The binder covers a surface near the end of the target chain, where an extended loop runs beside a helical stretch bearing methionine, tyrosines and acidic side chains. The target is a bacterial AMP-binding enzyme C-terminal domain-containing protein, and the binder is a 93-residue minibinder. Every structure and binding outcome here is a computational prediction, not a measurement.

Target sequence: MFDADGQLIFVDRKKDMIKSGGENVPSVKVEGVILNDSRIANCAVVGLPHPLWSEAVTAFVTPKPGETVTAEEVIAHCRKSLGNYEVPKAVVILEQFPSTATGKIQKNVLRQMYAEYFADHSVHG

Starting binder: GLSLRGGYLRLPVRFSARGVEIPLHFAFDLAGLDREERRRERDRPVRIITNAFRIFVRHVREENGDDDDVAEEIRRNRREWRRAVRELREALR

Each mutant is built on and compared with the baseline, the best design so far. Residues belong to the binder unless marked as the target's.

Problem 1. What does I22→V/E63→Q, in strand 3 and helix 1, do to the starting design?

Solution. Predicted binding is far weaker. I22 rests against target M113 and E63 hydrogen-bonds to the backbone of target A101, but the mutant cannot be placed reliably. Either the smaller hydrophobic side chain or the lost charge could be responsible.

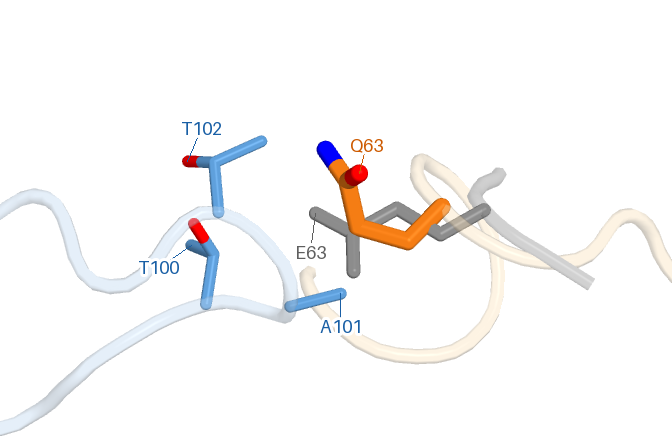
E63→Q is overlaid on the earlier pose near target T100, A101 and T102, with the old side chain gray, the new one orange and target residues blue. In every panel, a dashed line is a polar contact in that particular model; a bond that most other predictions lack is treated as absent in the text.

Problem 2. How does E36→R/I48→M, both in helix 1, fare?

Solution. The calculation strongly disfavors it and finds no dependable arrangement. E36 has no lasting contact, whereas I48 nestles against target Y114 and Y117. Flexible methionine may fit those rings less well than branched isoleucine, although the charge reversal could also matter.

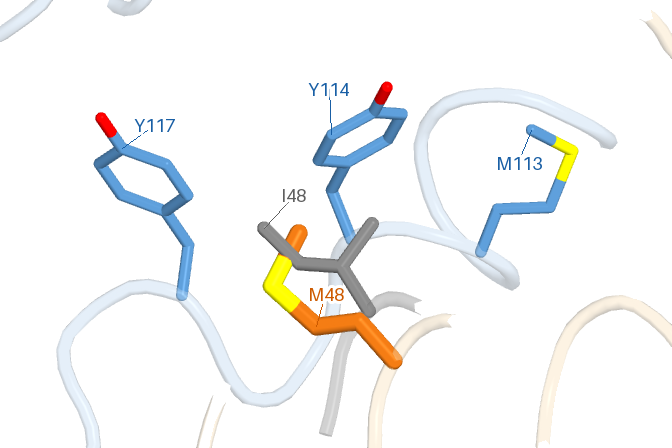
I48→M is shown with target M113, Y114 and Y117.

Problem 3. What follows from E21→Y/P23→T in strand 3?

Solution. Predicted binding is weaker. In the baseline, E21 pairs backbone to backbone with target S99 and P23 lies against target Q96. The mutant's placement is uncertain, leaving the two substitutions' roles unresolved.

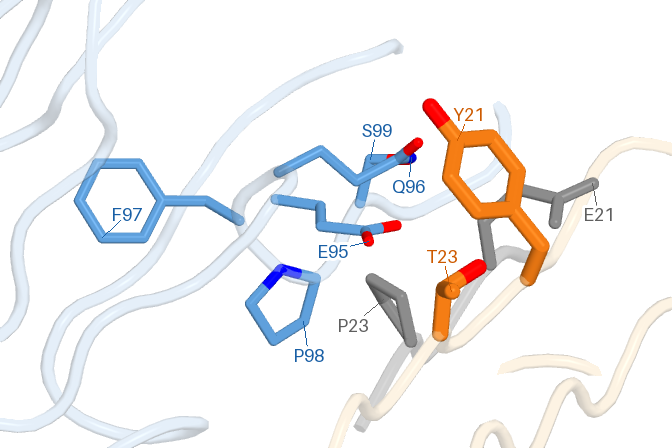
E21→Y/P23→T is overlaid on the earlier pose beside target E95 through S99.

Problem 4. What is the effect of E80→L in helix 2?

Solution. The modelled interface deteriorates sharply, with no trustworthy pose. E80 has no consistent contact with the target, so contacts do not explain this.

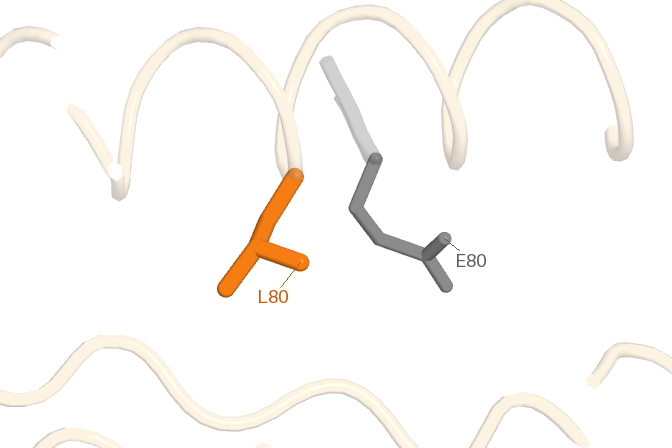
E80→L is shown with no target residue near enough to draw.

Problem 5. How does E21→N in strand 3 compare?

Solution. Predicted binding is stronger, and this mutant becomes the baseline. The backbone bond to target S99 persists, while R14 loses its hydrogen bond to target Q96. Removing a negative charge may suit a loop that carries target E95, but no new contact accounts for the gain.

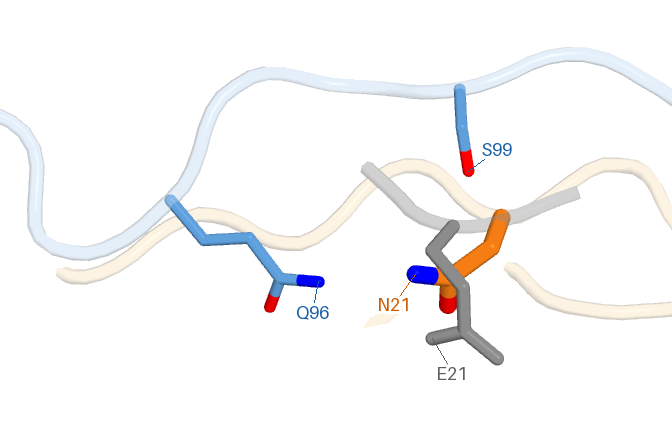
E21→N appears beside target Q96 and S99.

Problem 6. What happens with L24→V in strand 3?

Solution. It is disfavored by the calculation. Leucine sits against target M113, which the shorter valine hardly reaches. That lost hydrophobic packing probably outweighs a new contact between P23 and target F97.

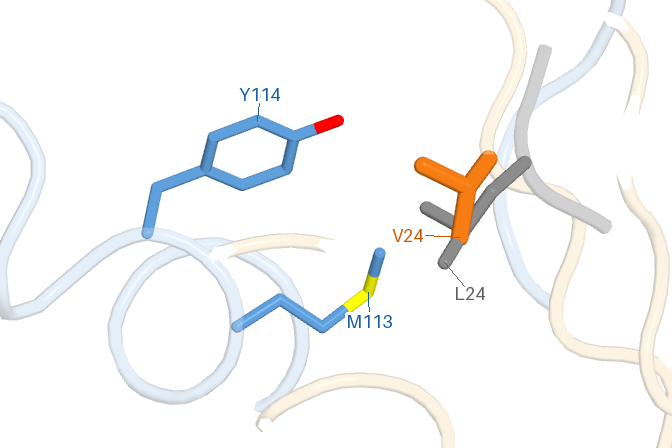
L24→V is shown with target M113 and Y114.

Problem 7. How does N21→S/E36→L, in strand 3 and helix 1, fare?

Solution. Predicted binding is much weaker, and the pose becomes unreliable. N21 bonds to target S99 through its backbone, which serine could also do, and E36 has no regular partner on the target. The contacts offer no clear cause.

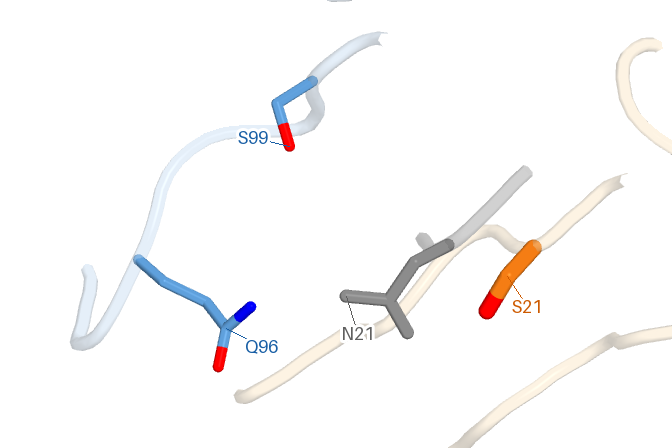
N21→S appears beside target Q96 and S99.

Problem 8. What does N21→Y do alone?

Solution. Predicted binding is essentially unchanged, so N21 stays. Tyrosine keeps the backbone bond to target S99 and leans on target Q96. R47 gains a salt bridge with target E116 and E63 a hydrogen bond to the backbone of target A101, while N51 loses one to the backbone of target M113. Added contacts thus need not bring a net gain. This tolerance of tyrosine also suggests that P23→T was the costly part of Problem 3.

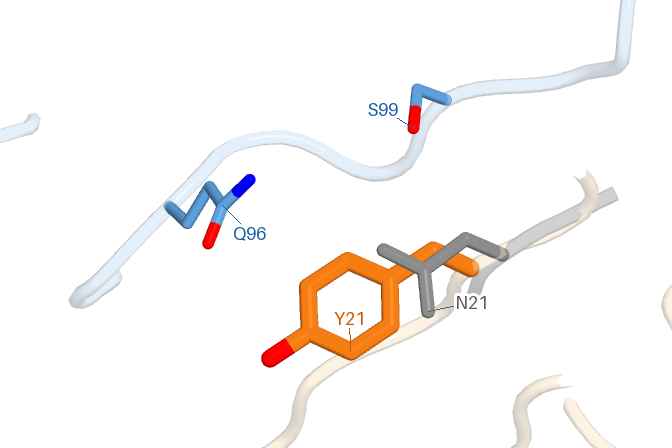
N21→Y appears beside target Q96 and S99.

Problem 9. What follows from P23→Q/L24→W in strand 3?

Solution. The modelled interface deteriorates greatly. P23 meets target Q96 and L24 meets target M113 in the baseline, but the mutant has no convincing placement. Losing proline's rigidity may loosen the strand, or bulky tryptophan may crowd the methionine.

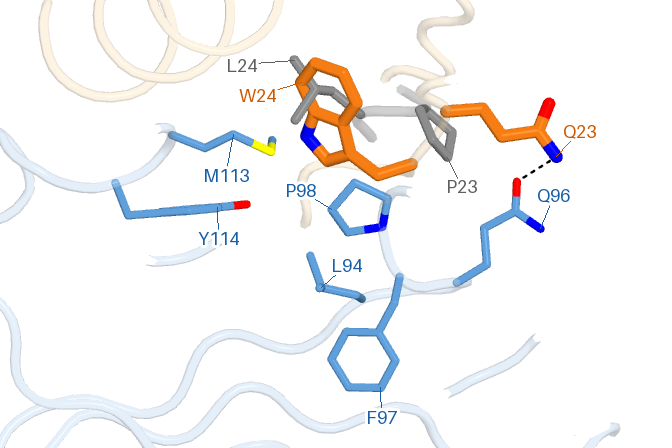
P23→Q/L24→W is shown with target residues including Q96, F97, M113 and Y114.

Problem 10. How does D43→N/I55→V in helix 1 compare?

Solution. The calculation favors it, and both substitutions are carried forward. D43 places a negative charge near target D120, whereas neutral N43 just grazes that residue. V55 retains isoleucine's packing against target Q112 and M113, and N51 loses its bond to the backbone of target M113. Relief of repulsion is a plausible cause, though neither substitution is tested alone.

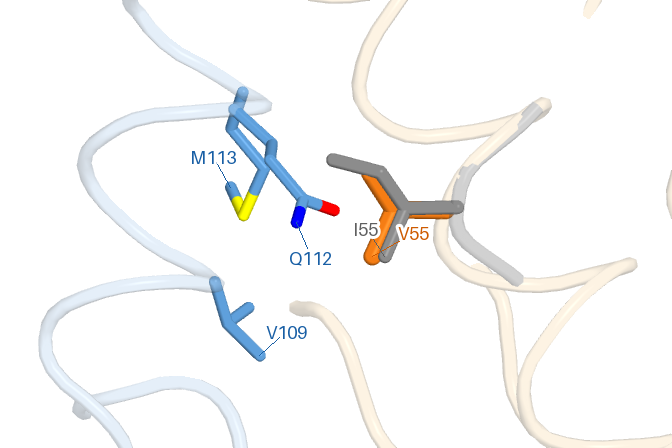
I55→V is shown with target V109, Q112 and M113.

Problem 11. What is the effect of R44→Y in helix 1?

Solution. Predicted binding is far weaker, with no settled pose. R44 lies along target Y117 and hydrogen-bonds to its backbone. A rigid ring probably cannot reproduce arginine's combination of a flexible stalk and a hydrogen-donating tip.

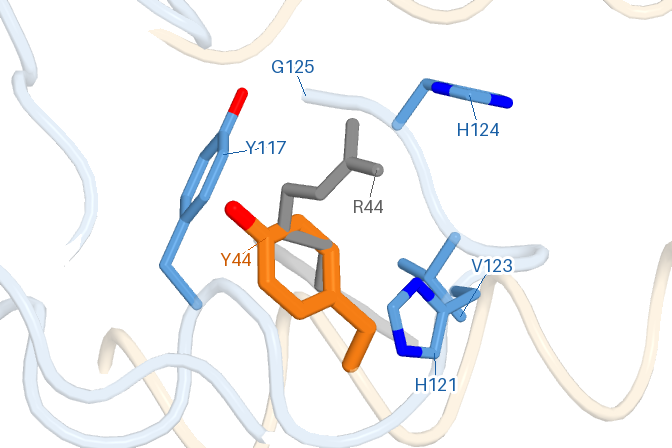
R44→Y is shown with target Y117, H121 and V123 through G125.

Problem 12. What happens with N21→E/H25→P in strand 3?

Solution. The pair is heavily disfavored by the calculation and cannot be positioned with confidence. H25 contacts and hydrogen-bonds to target E95. Proline lacks hydrogen-bond donors and may distort the strand, while glutamate at position 21 reverses an earlier gain, so both may contribute.

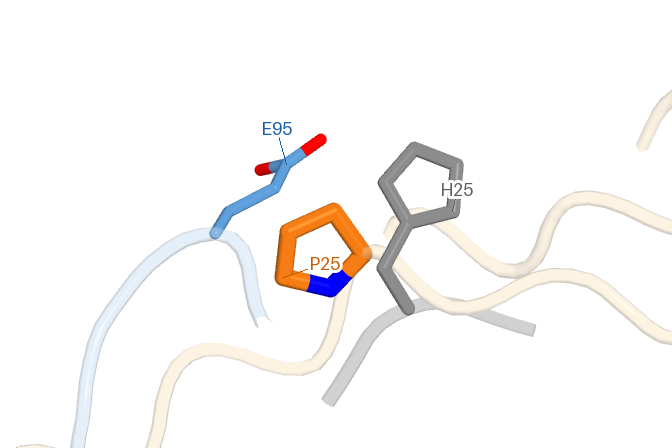
H25→P is overlaid on the earlier pose beside target E95.

Problem 13. How does N21→L/R47→H, in strand 3 and helix 1, fare?

Solution. The modelled interface deteriorates severely, leaving the pose in doubt. R47 rests on target E116, bonds to its backbone and forms a salt bridge with target D120. Shorter, mostly neutral histidine is unlikely to do all this. Leucine could in principle keep the backbone bond to target S99, but its share of the loss is unknown.

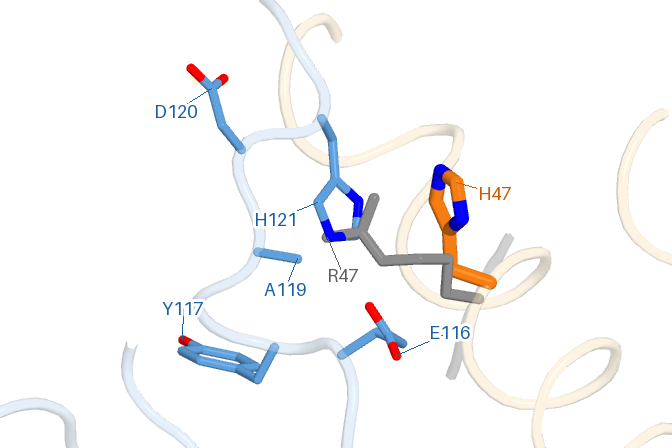
R47→H is shown with target residues including E116, A119 and D120.

Problem 14. What does P45→M/H59→L in helix 1 do?

Solution. The modelled interface improves, making this the baseline. Position 45 has no stable target contact before or after, and position 59 only brushes target T100 and V109 in both. Replacing proline may steady the helix, or leucine may suit the nearby valine, but the contacts do not settle it.

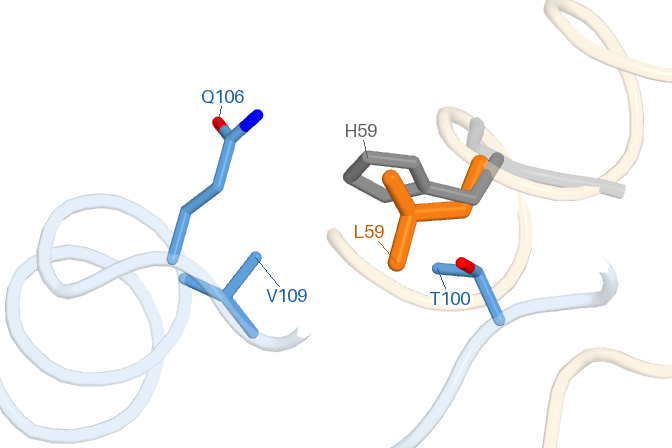
H59→L is shown with target T100, Q106 and V109.

Problem 15. How does V20→I in strand 3 compare?

Solution. Predicted binding stays about level, and V20 is kept. Both side chains merely skim target S99, T100 and A101, so the extra carbon apparently finds little to cover.

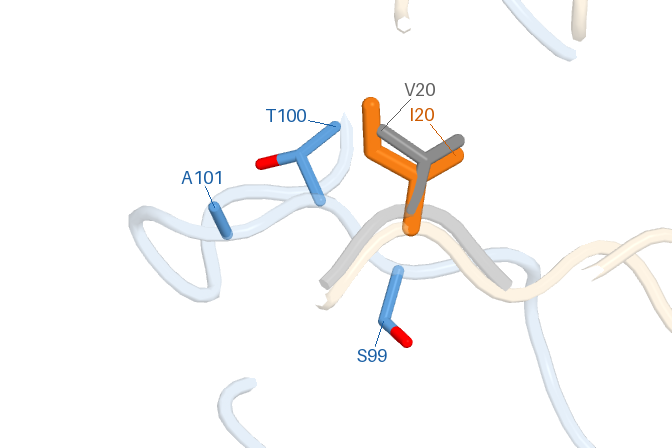
V20→I appears beside target S99, T100 and A101.

Problem 16. What follows from P23→I/R40→M, in strand 3 and helix 1?

Solution. Predicted binding is weaker, although position 23 still meets target Q96 and position 40 still meets target D120. The cost may lie in losing proline's backbone constraint or arginine's positive charge beside the aspartate.

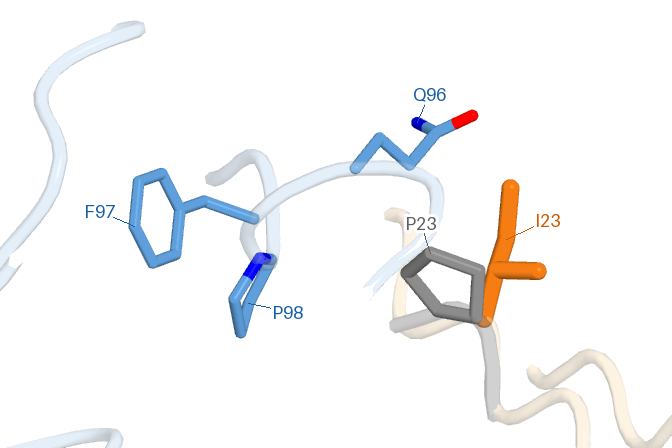
P23→I is shown with target Q96, F97 and P98.

Problem 17. What happens with R58→Y/L59→K in helix 1?

Solution. The calculation strongly disfavors it. R58's hydrogen bond to target Q112 disappears, tyrosine finds no lasting partner, and K59 only grazes target Q106 and V109. L24 gains packing against target M113, but V55 loses it, and the backbone bonds from G19 to target A101 and N21 to target S99 break. Such scattered losses suggest that the binder shifts on the target.

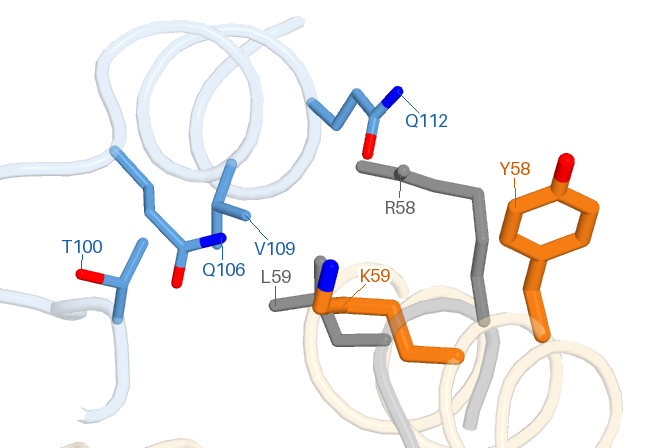
R58→Y/L59→K is shown with target T100, Q106, V109 and Q112.

The best design is the mutant from Problem 14. It carries E21→N/D43→N/P45→M/I55→V/H59→L, and its predicted binding is far stronger than the starting design's, with a confidently modelled interface.

Final binder: GLSLRGGYLRLPVRFSARGVNIPLHFAFDLAGLDREERRRERNRMVRIITNAFRVFVRLVREENGDDDDVAEEIRRNRREWRRAVRELREALR

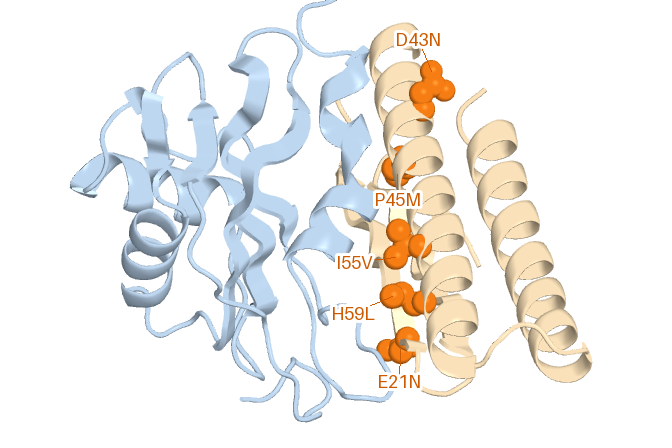
The final complex shows the target in pale blue and the binder in pale orange, with side chains that differ from the start as orange spheres.

Along the target's loop, the predictions favor backbone pairing from G19 and N21 to target A101 and S99, with asparagine or tyrosine at position 21. Proline at 23 against target Q96 and a hydrogen-bonding histidine at 25 beside target E95 complete this edge.

On the target's helical surface, they favor hydrophobic cover, with I22, A52 and V55 around target M113, leucine rather than valine at 24, and I48 against target Y114 and Y117. Polar side chains ring this patch: R40 and R47 at target D120, R47 and N51 at target E116, R44 at target Y117, and R58 at target Q112. Of these arginines, only R44 is tested alone.

The predictions argue against acidic residues at 21 and perhaps 43, proline at 25 and perhaps 45, and rings in place of the interface arginines, though much of this rests on paired substitutions. They also warn, through E80→L, against assuming that a residue away from the interface is free to change.